The target is the core-binding (CB) domain-containing protein from Actinomycetes.

Target sequence: MSRDDVAAAQGALLRAVLAGADVPPGFDPEVVRVEAAALLGKRRRIVRDIDPETADALGDRFAELFAEYARGNPRRSGSRFREDAAAFAEWAVEHGHLPRARRRWWRKER

Starting antibody Fv, numbered sequentially along each chain: VH: QVQLQESGPGLVAPSQSLSITCTVSGFSLSSSWINWVRQPPGKGLEWLGMIFSSGTASYNSALKSRLSISKDNSKSQVFLKMNSLHTDDTARYYCAREKSTSFFYWGQGTTLTVSS VL: DIVLTQSPASLSASVGETVTITCRASGNIRKNLAWYQQKQGKSPQLLVYYASYLVDGVPSRFSGSGSGTQYSLKINSLQPDDFGSYYCQHHRKSPYTFGGGTKLEIK

Every structure and binding outcome here was predicted by computation, and none was measured.

## Candidate 1

Carrying heavy-chain serine 100 to aspartate and light-chain tyrosine 96 to tryptophan, the binder was predicted to be far weaker than the starting design. Ser100 had hydrogen-bonded to the backbone of target Gly96, while Tyr96 had hydrogen-bonded to target Asp60 and rested against Arg61. The candidate could not be placed reliably on the target, so neither mutation could be singled out.

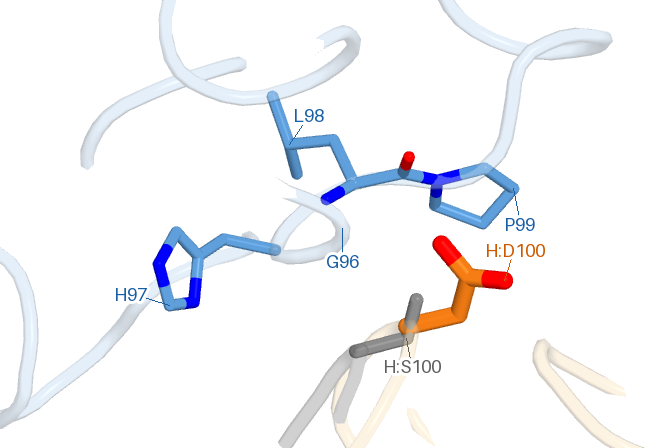
Heavy-chain serine 100 to aspartate beside target Gly96 to Pro99, with the old side chain gray, the new orange and the target blue. These views use one predicted model apiece and draw its polar contacts as dashes; the text goes by what most predictions agree on, which may be fewer bonds.

## Candidate 2

What heavy-chain serine 100 to arginine and light-chain tyrosine 50 to lysine did to predicted binding was reduce it. Tyr50 had hydrogen-bonded to the target's His97 backbone and lain against its Pro99 and Trp105. Lysine may have been a poor substitute for that flat ring, but no dependable binding arrangement emerged to show this.

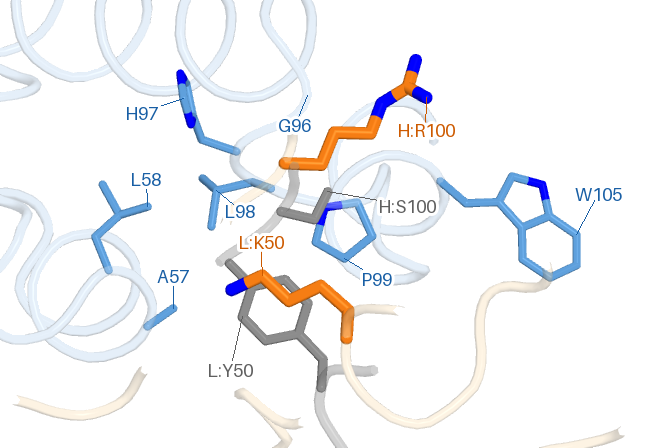
Light-chain tyrosine 50 to lysine and heavy-chain serine 100 to arginine near target His97, Pro99 and Trp105.

## Candidate 3

With light-chain arginine 92 to isoleucine and tyrosine 96 to glutamate, the prediction was much poorer binding. Arg92 had formed a salt bridge with target Asp56, plus hydrogen bonds to the backbones of Asp56 and Asp60. The new placement was uncertain, but removing a positive charge and adding a negative one plausibly suited this acidic patch badly.

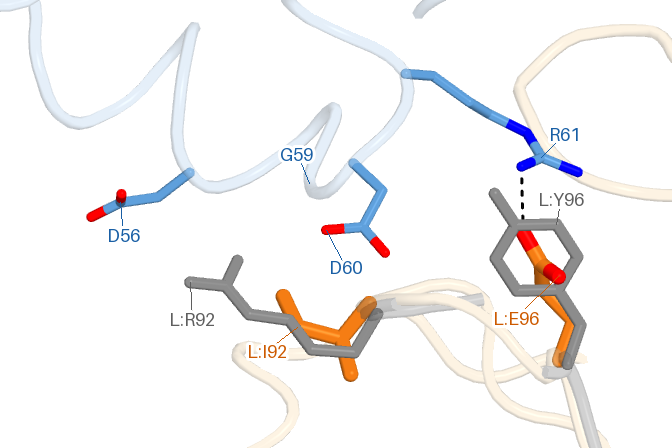
Light-chain arginine 92 to isoleucine and tyrosine 96 to glutamate near target Asp56, Asp60 and Arg61.

## Candidate 4

Carrying heavy-chain alanine 57 to threonine, the binder was predicted to be about as strong as before. Neither side chain made lasting contact with the target, which probably explains the indifference. The starting design stayed in place.

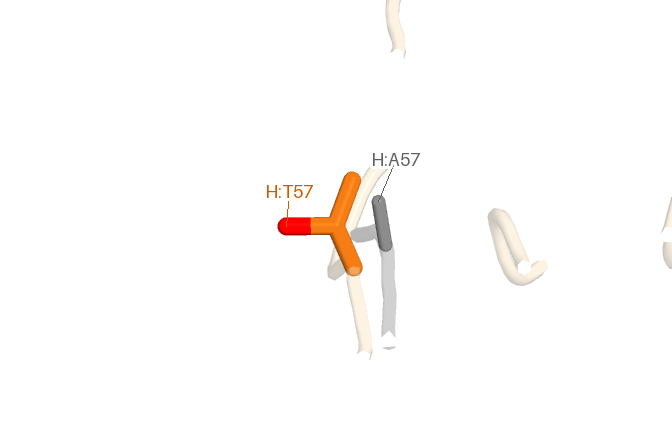
Heavy-chain alanine 57 to threonine, with no target residue close enough to draw.

## Candidate 5

The effect of light-chain arginine 92 to methionine and serine 94 to threonine was a large drop in predicted binding. Ser94 had bonded to target Asp60 through its backbone, which threonine also has, whereas methionine cannot replace arginine's salt bridge. That made position 92 the likelier cause, although the complex could not be modelled with confidence.

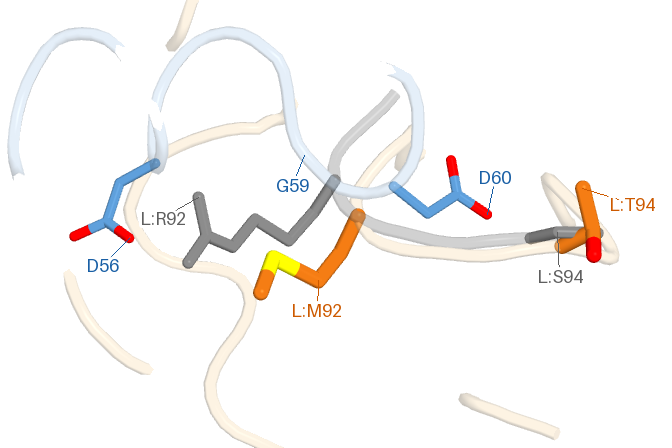
Light-chain arginine 92 to methionine and serine 94 to threonine near target Asp56 and Asp60.

## Candidate 6

With heavy-chain lysine 99 to arginine and light-chain arginine 30 to lysine, predicted binding improved, and both mutations were carried forward. Lys30 kept the salt bridge to target Asp56, while Arg99 only grazed target Gly96, against which lysine had packed. Light-chain Tyr53 lost contact with target Ala101. Both swaps preserved charge, and the contacts did not explain the gain.

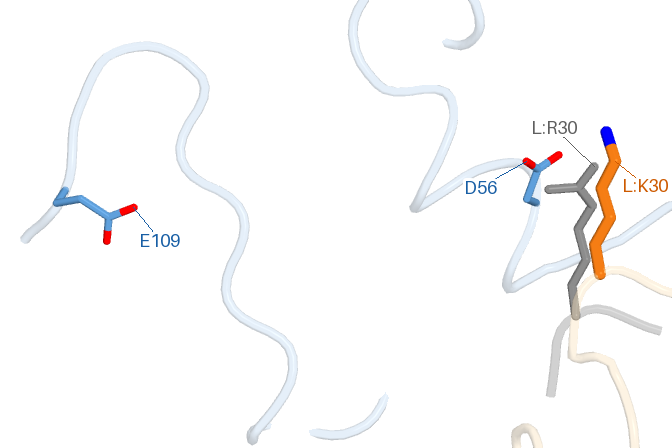
Light-chain arginine 30 to lysine near target Asp56 and Glu109.

## Candidate 7

Carrying heavy-chain glutamate 98 to aspartate and light-chain tyrosine 96 to isoleucine, the binder was probably weaker than the best design so far. Asp98 kept the salt bridge to target Arg61 but no longer packed against it. Ile96, lacking tyrosine's hydroxyl and ring, scarcely reached target Asp60 or Arg61. Light-chain Lys93 and Ser94 also let go of Asp60, and gains elsewhere apparently did not compensate.

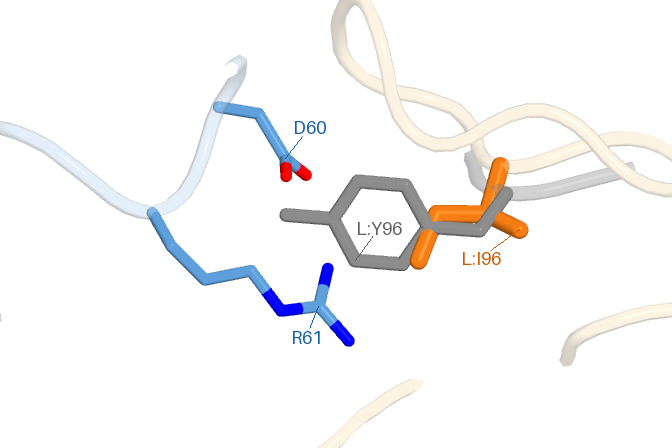
Light-chain tyrosine 96 to isoleucine near target Asp60 and Arg61.

## Candidate 8

What heavy-chain glutamate 98 to aspartate did on its own was lower predicted binding. Again the salt bridge to target Arg61 survived and the packing disappeared. Light-chain His91 lost a backbone hydrogen bond to Arg61, while heavy-chain Thr101 gained one. Charge alone seemed insufficient: glutamate's extra carbon probably let it lie against the arginine too.

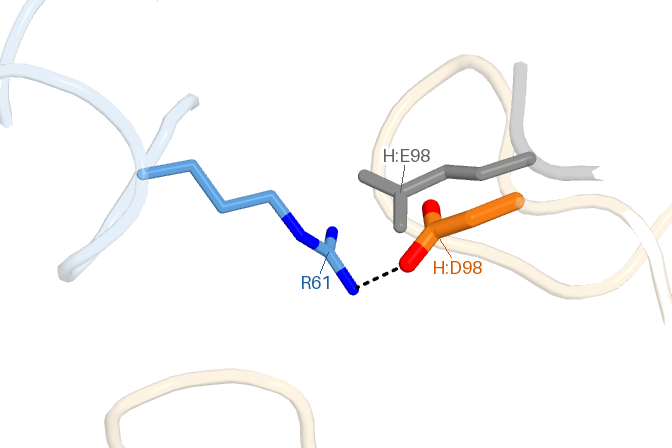
Heavy-chain glutamate 98 to aspartate beside target Arg61.

## Candidate 9

With heavy-chain serine 58 to arginine, the binder was predicted to hold the target better, and this became the best design so far. Serine had made no consistent contact. Arginine reached target Asp60, packing against it, forming a salt bridge and hydrogen-bonding to its backbone. A long, positive side chain thus appeared to put an idle position to work.

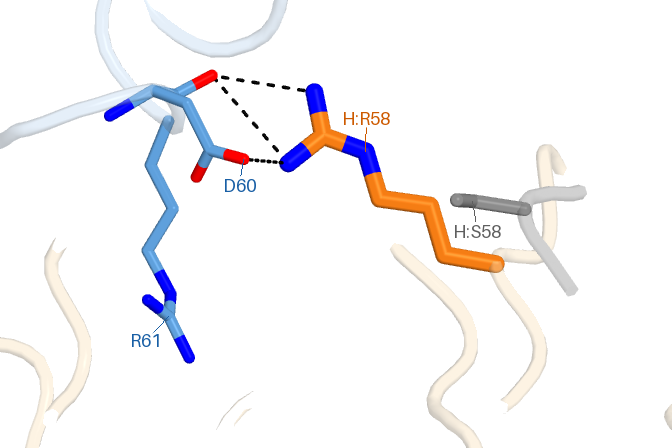
Heavy-chain serine 58 to arginine near target Asp60 and Arg61.

## Candidate 10

Carrying light-chain arginine 92 to proline, the binder was predicted to be far weaker. Proline kept the backbone bond to target Asp60 and packed against Leu58 and Arg61, but both bonds to Asp56 vanished. The binder shifted, and heavy-chain Ser53 lost its hydrogen bond to target Glu68. This single mutation suggested that Arg92 was an anchor, though proline's rigidity may have added to the cost.

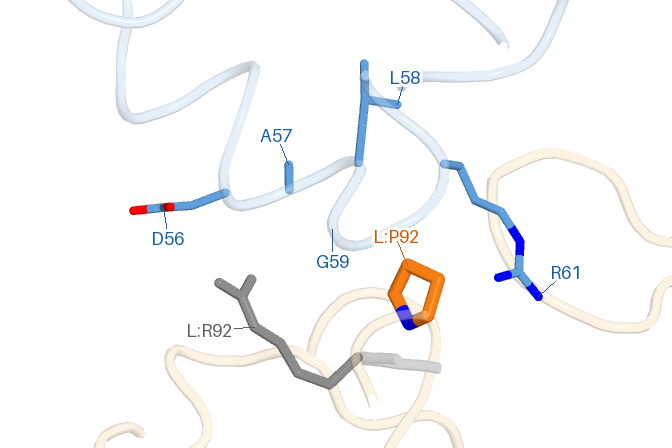
Light-chain arginine 92 to proline near target Asp56, Leu58 and Arg61.

## Candidate 11

What heavy-chain serine 100 to tyrosine did to predicted binding was essentially nothing, and serine was retained. The backbone hydrogen bond to target Gly96 persisted, and the ring added packing along the loop from Gly96 to Pro99. There was evidently room for bulk here, but more contact did not bring a gain.

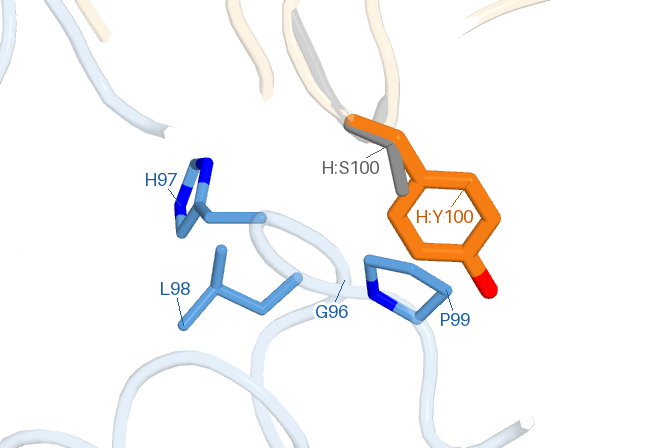
Heavy-chain serine 100 to tyrosine beside target Gly96 to Pro99.

## Candidate 12

With heavy-chain arginine 58 to tyrosine and arginine 99 to asparagine, predicted binding was worse. Tyr58 merely brushed target Asp60, giving up the salt bridge and hydrogen bond. Asn99 was as marginal to target Gly96 as arginine had been, so position 58 was the likelier source of the loss.

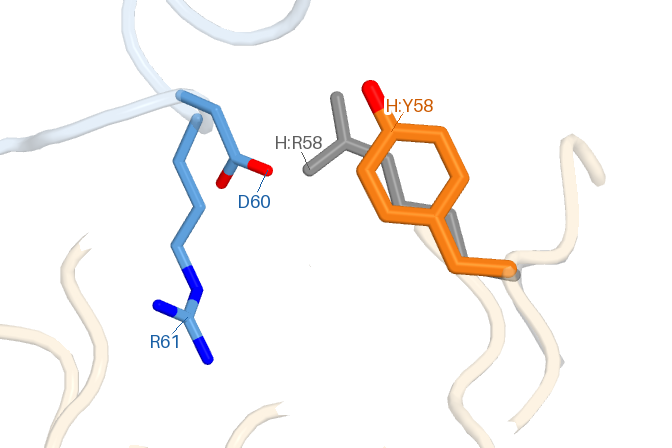
Heavy-chain arginine 58 to tyrosine near target Asp60 and Arg61.

## Candidate 13

Carrying light-chain arginine 92 to isoleucine and serine 94 to tyrosine, the binder was expected to be much weaker. Both positions kept their backbone bonds to target Asp60, and Tyr94 added packing on Asp60 and Arg61. However, Ile92 released target Asp56, while heavy-chain Arg58 and light-chain Tyr96 lost their bonds to Asp60. New hydrogen bonds to Arg61 apparently could not make up for this.

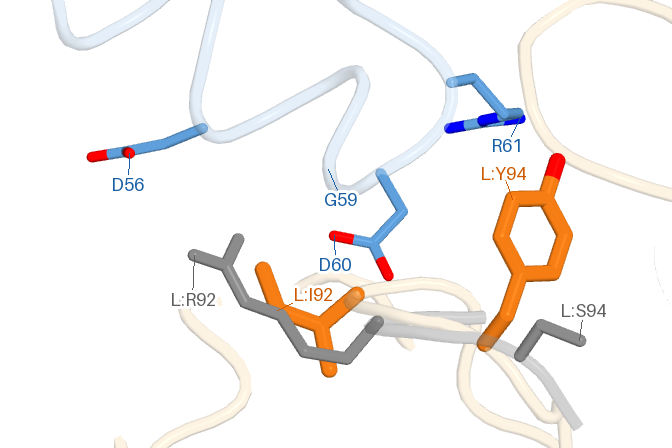
Light-chain arginine 92 to isoleucine and serine 94 to tyrosine near target Asp56, Asp60 and Arg61.

## Candidate 14

The effect of heavy-chain arginine 58 to tyrosine and serine 100 to glutamine was to reduce predicted binding. Gln100 kept the backbone bond to target Gly96, added another hydrogen bond there and packed along His97 to Pro99. Tyr58 again hardly reached target Asp60, making the missing arginine the common suspect with candidate 12.

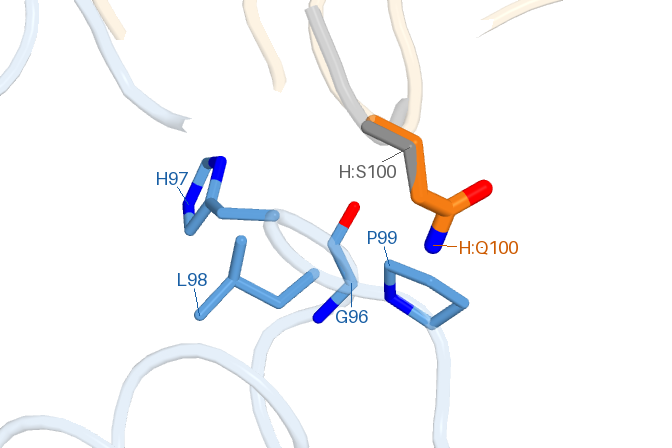
Heavy-chain serine 100 to glutamine beside target Gly96 to Pro99.

## Candidate 15

With light-chain tyrosine 50 to phenylalanine, predicted binding was about the same, and tyrosine was kept. In the best design so far, Tyr50 packed on target Ala57 without its original hydrogen bond. Phenylalanine retained that packing and also touched target Pro99 and Trp105, so the hydroxyl seemed dispensable.

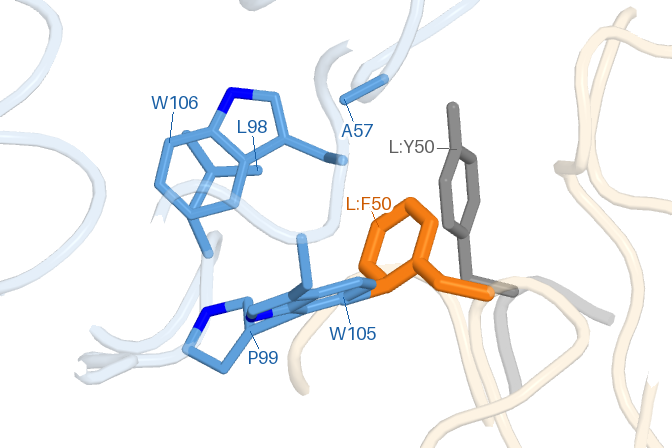
Light-chain tyrosine 50 to phenylalanine near target Ala57, Pro99 and Trp105.

## Candidate 16

Carrying heavy-chain tryptophan 33 to leucine and threonine 101 to leucine, the binder was probably stronger, and both mutations were kept. Trp33 had packed on target Arg61, Leu65 and His97, whereas Leu33 touched only His97. Heavy-chain Phe52 took up packing on Arg61 and Leu65, and heavy-chain Thr56 gained a hydrogen bond to target Glu64. Leu101 kept threonine's contacts with target Leu58 and Arg61. A smaller residue at 33 may have let its neighbours settle closer, or a more hydrophobic one at 101 may have fitted better; the two were not tested separately.

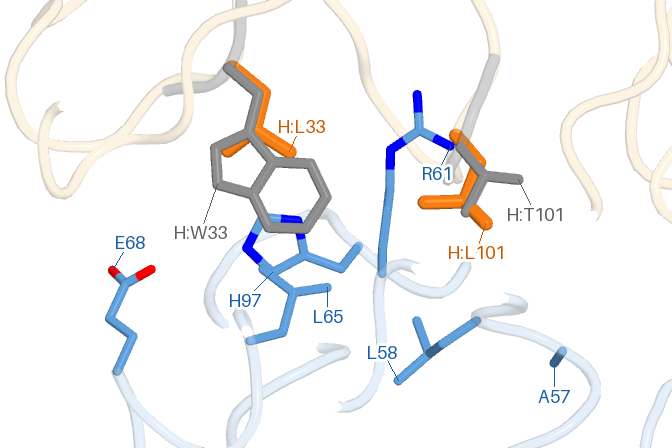
Heavy-chain threonine 101 to leucine and tryptophan 33 to leucine near target Leu58, Arg61, Leu65 and His97.

## The final design

Candidate 16 was the best overall, with a confidently modelled interface and predicted binding far better than at the start. It carried heavy-chain Leu33, Arg58, Arg99 and Leu101, together with light-chain Lys30.

Final sequence: VH: QVQLQESGPGLVAPSQSLSITCTVSGFSLSSSLINWVRQPPGKGLEWLGMIFSSGTARYNSALKSRLSISKDNSKSQVFLKMNSLHTDDTARYYCARERSLSFFYWGQGTTLTVSS VL: DIVLTQSPASLSASVGETVTITCRASGNIKKNLAWYQQKQGKSPQLLVYYASYLVDGVPSRFSGSGSGTQYSLKINSLQPDDFGSYYCQHHRKSPYTFGGGTKLEIK

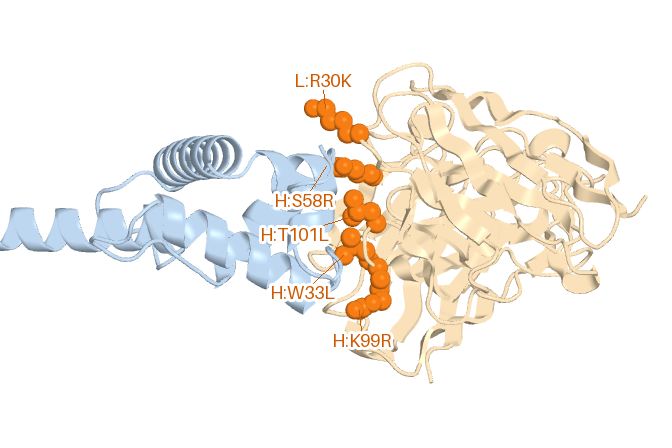
The final complex, with the target pale blue, the binder pale orange and the side chains that differ from the start as orange spheres.

## What this target wants

The predictions favored long, positive side chains facing the target's two aspartates: light-chain Arg92 and Lys30 at Asp56, and heavy-chain Arg58 at Asp60. Light-chain Tyr96 also hydrogen-bonded to Asp60, and every candidate replacing it fared worse, though always alongside another mutation.

Target Arg61 was best served by both charge and packing, with glutamate at heavy-chain 98 and heavy-chain Phe52 and Leu101 around it. Leucines at heavy-chain 33 and 101 were favored as a pair. Heavy-chain Ser54 and Thr56 supplied hydroxyls to target Glu64, and light-chain aromatic rings at 49, 50 and 53 covered the patch around target Pro99 and Trp105.

The predictions argued against removing the arginines at light-chain 92 or heavy-chain 58, and against shortening heavy-chain Glu98. Charged residues at heavy-chain 100 and lysine at light-chain 50 also merit caution, though they appeared only in paired mutations. Extra packing alone was not enough, especially when it came at the cost of a salt bridge.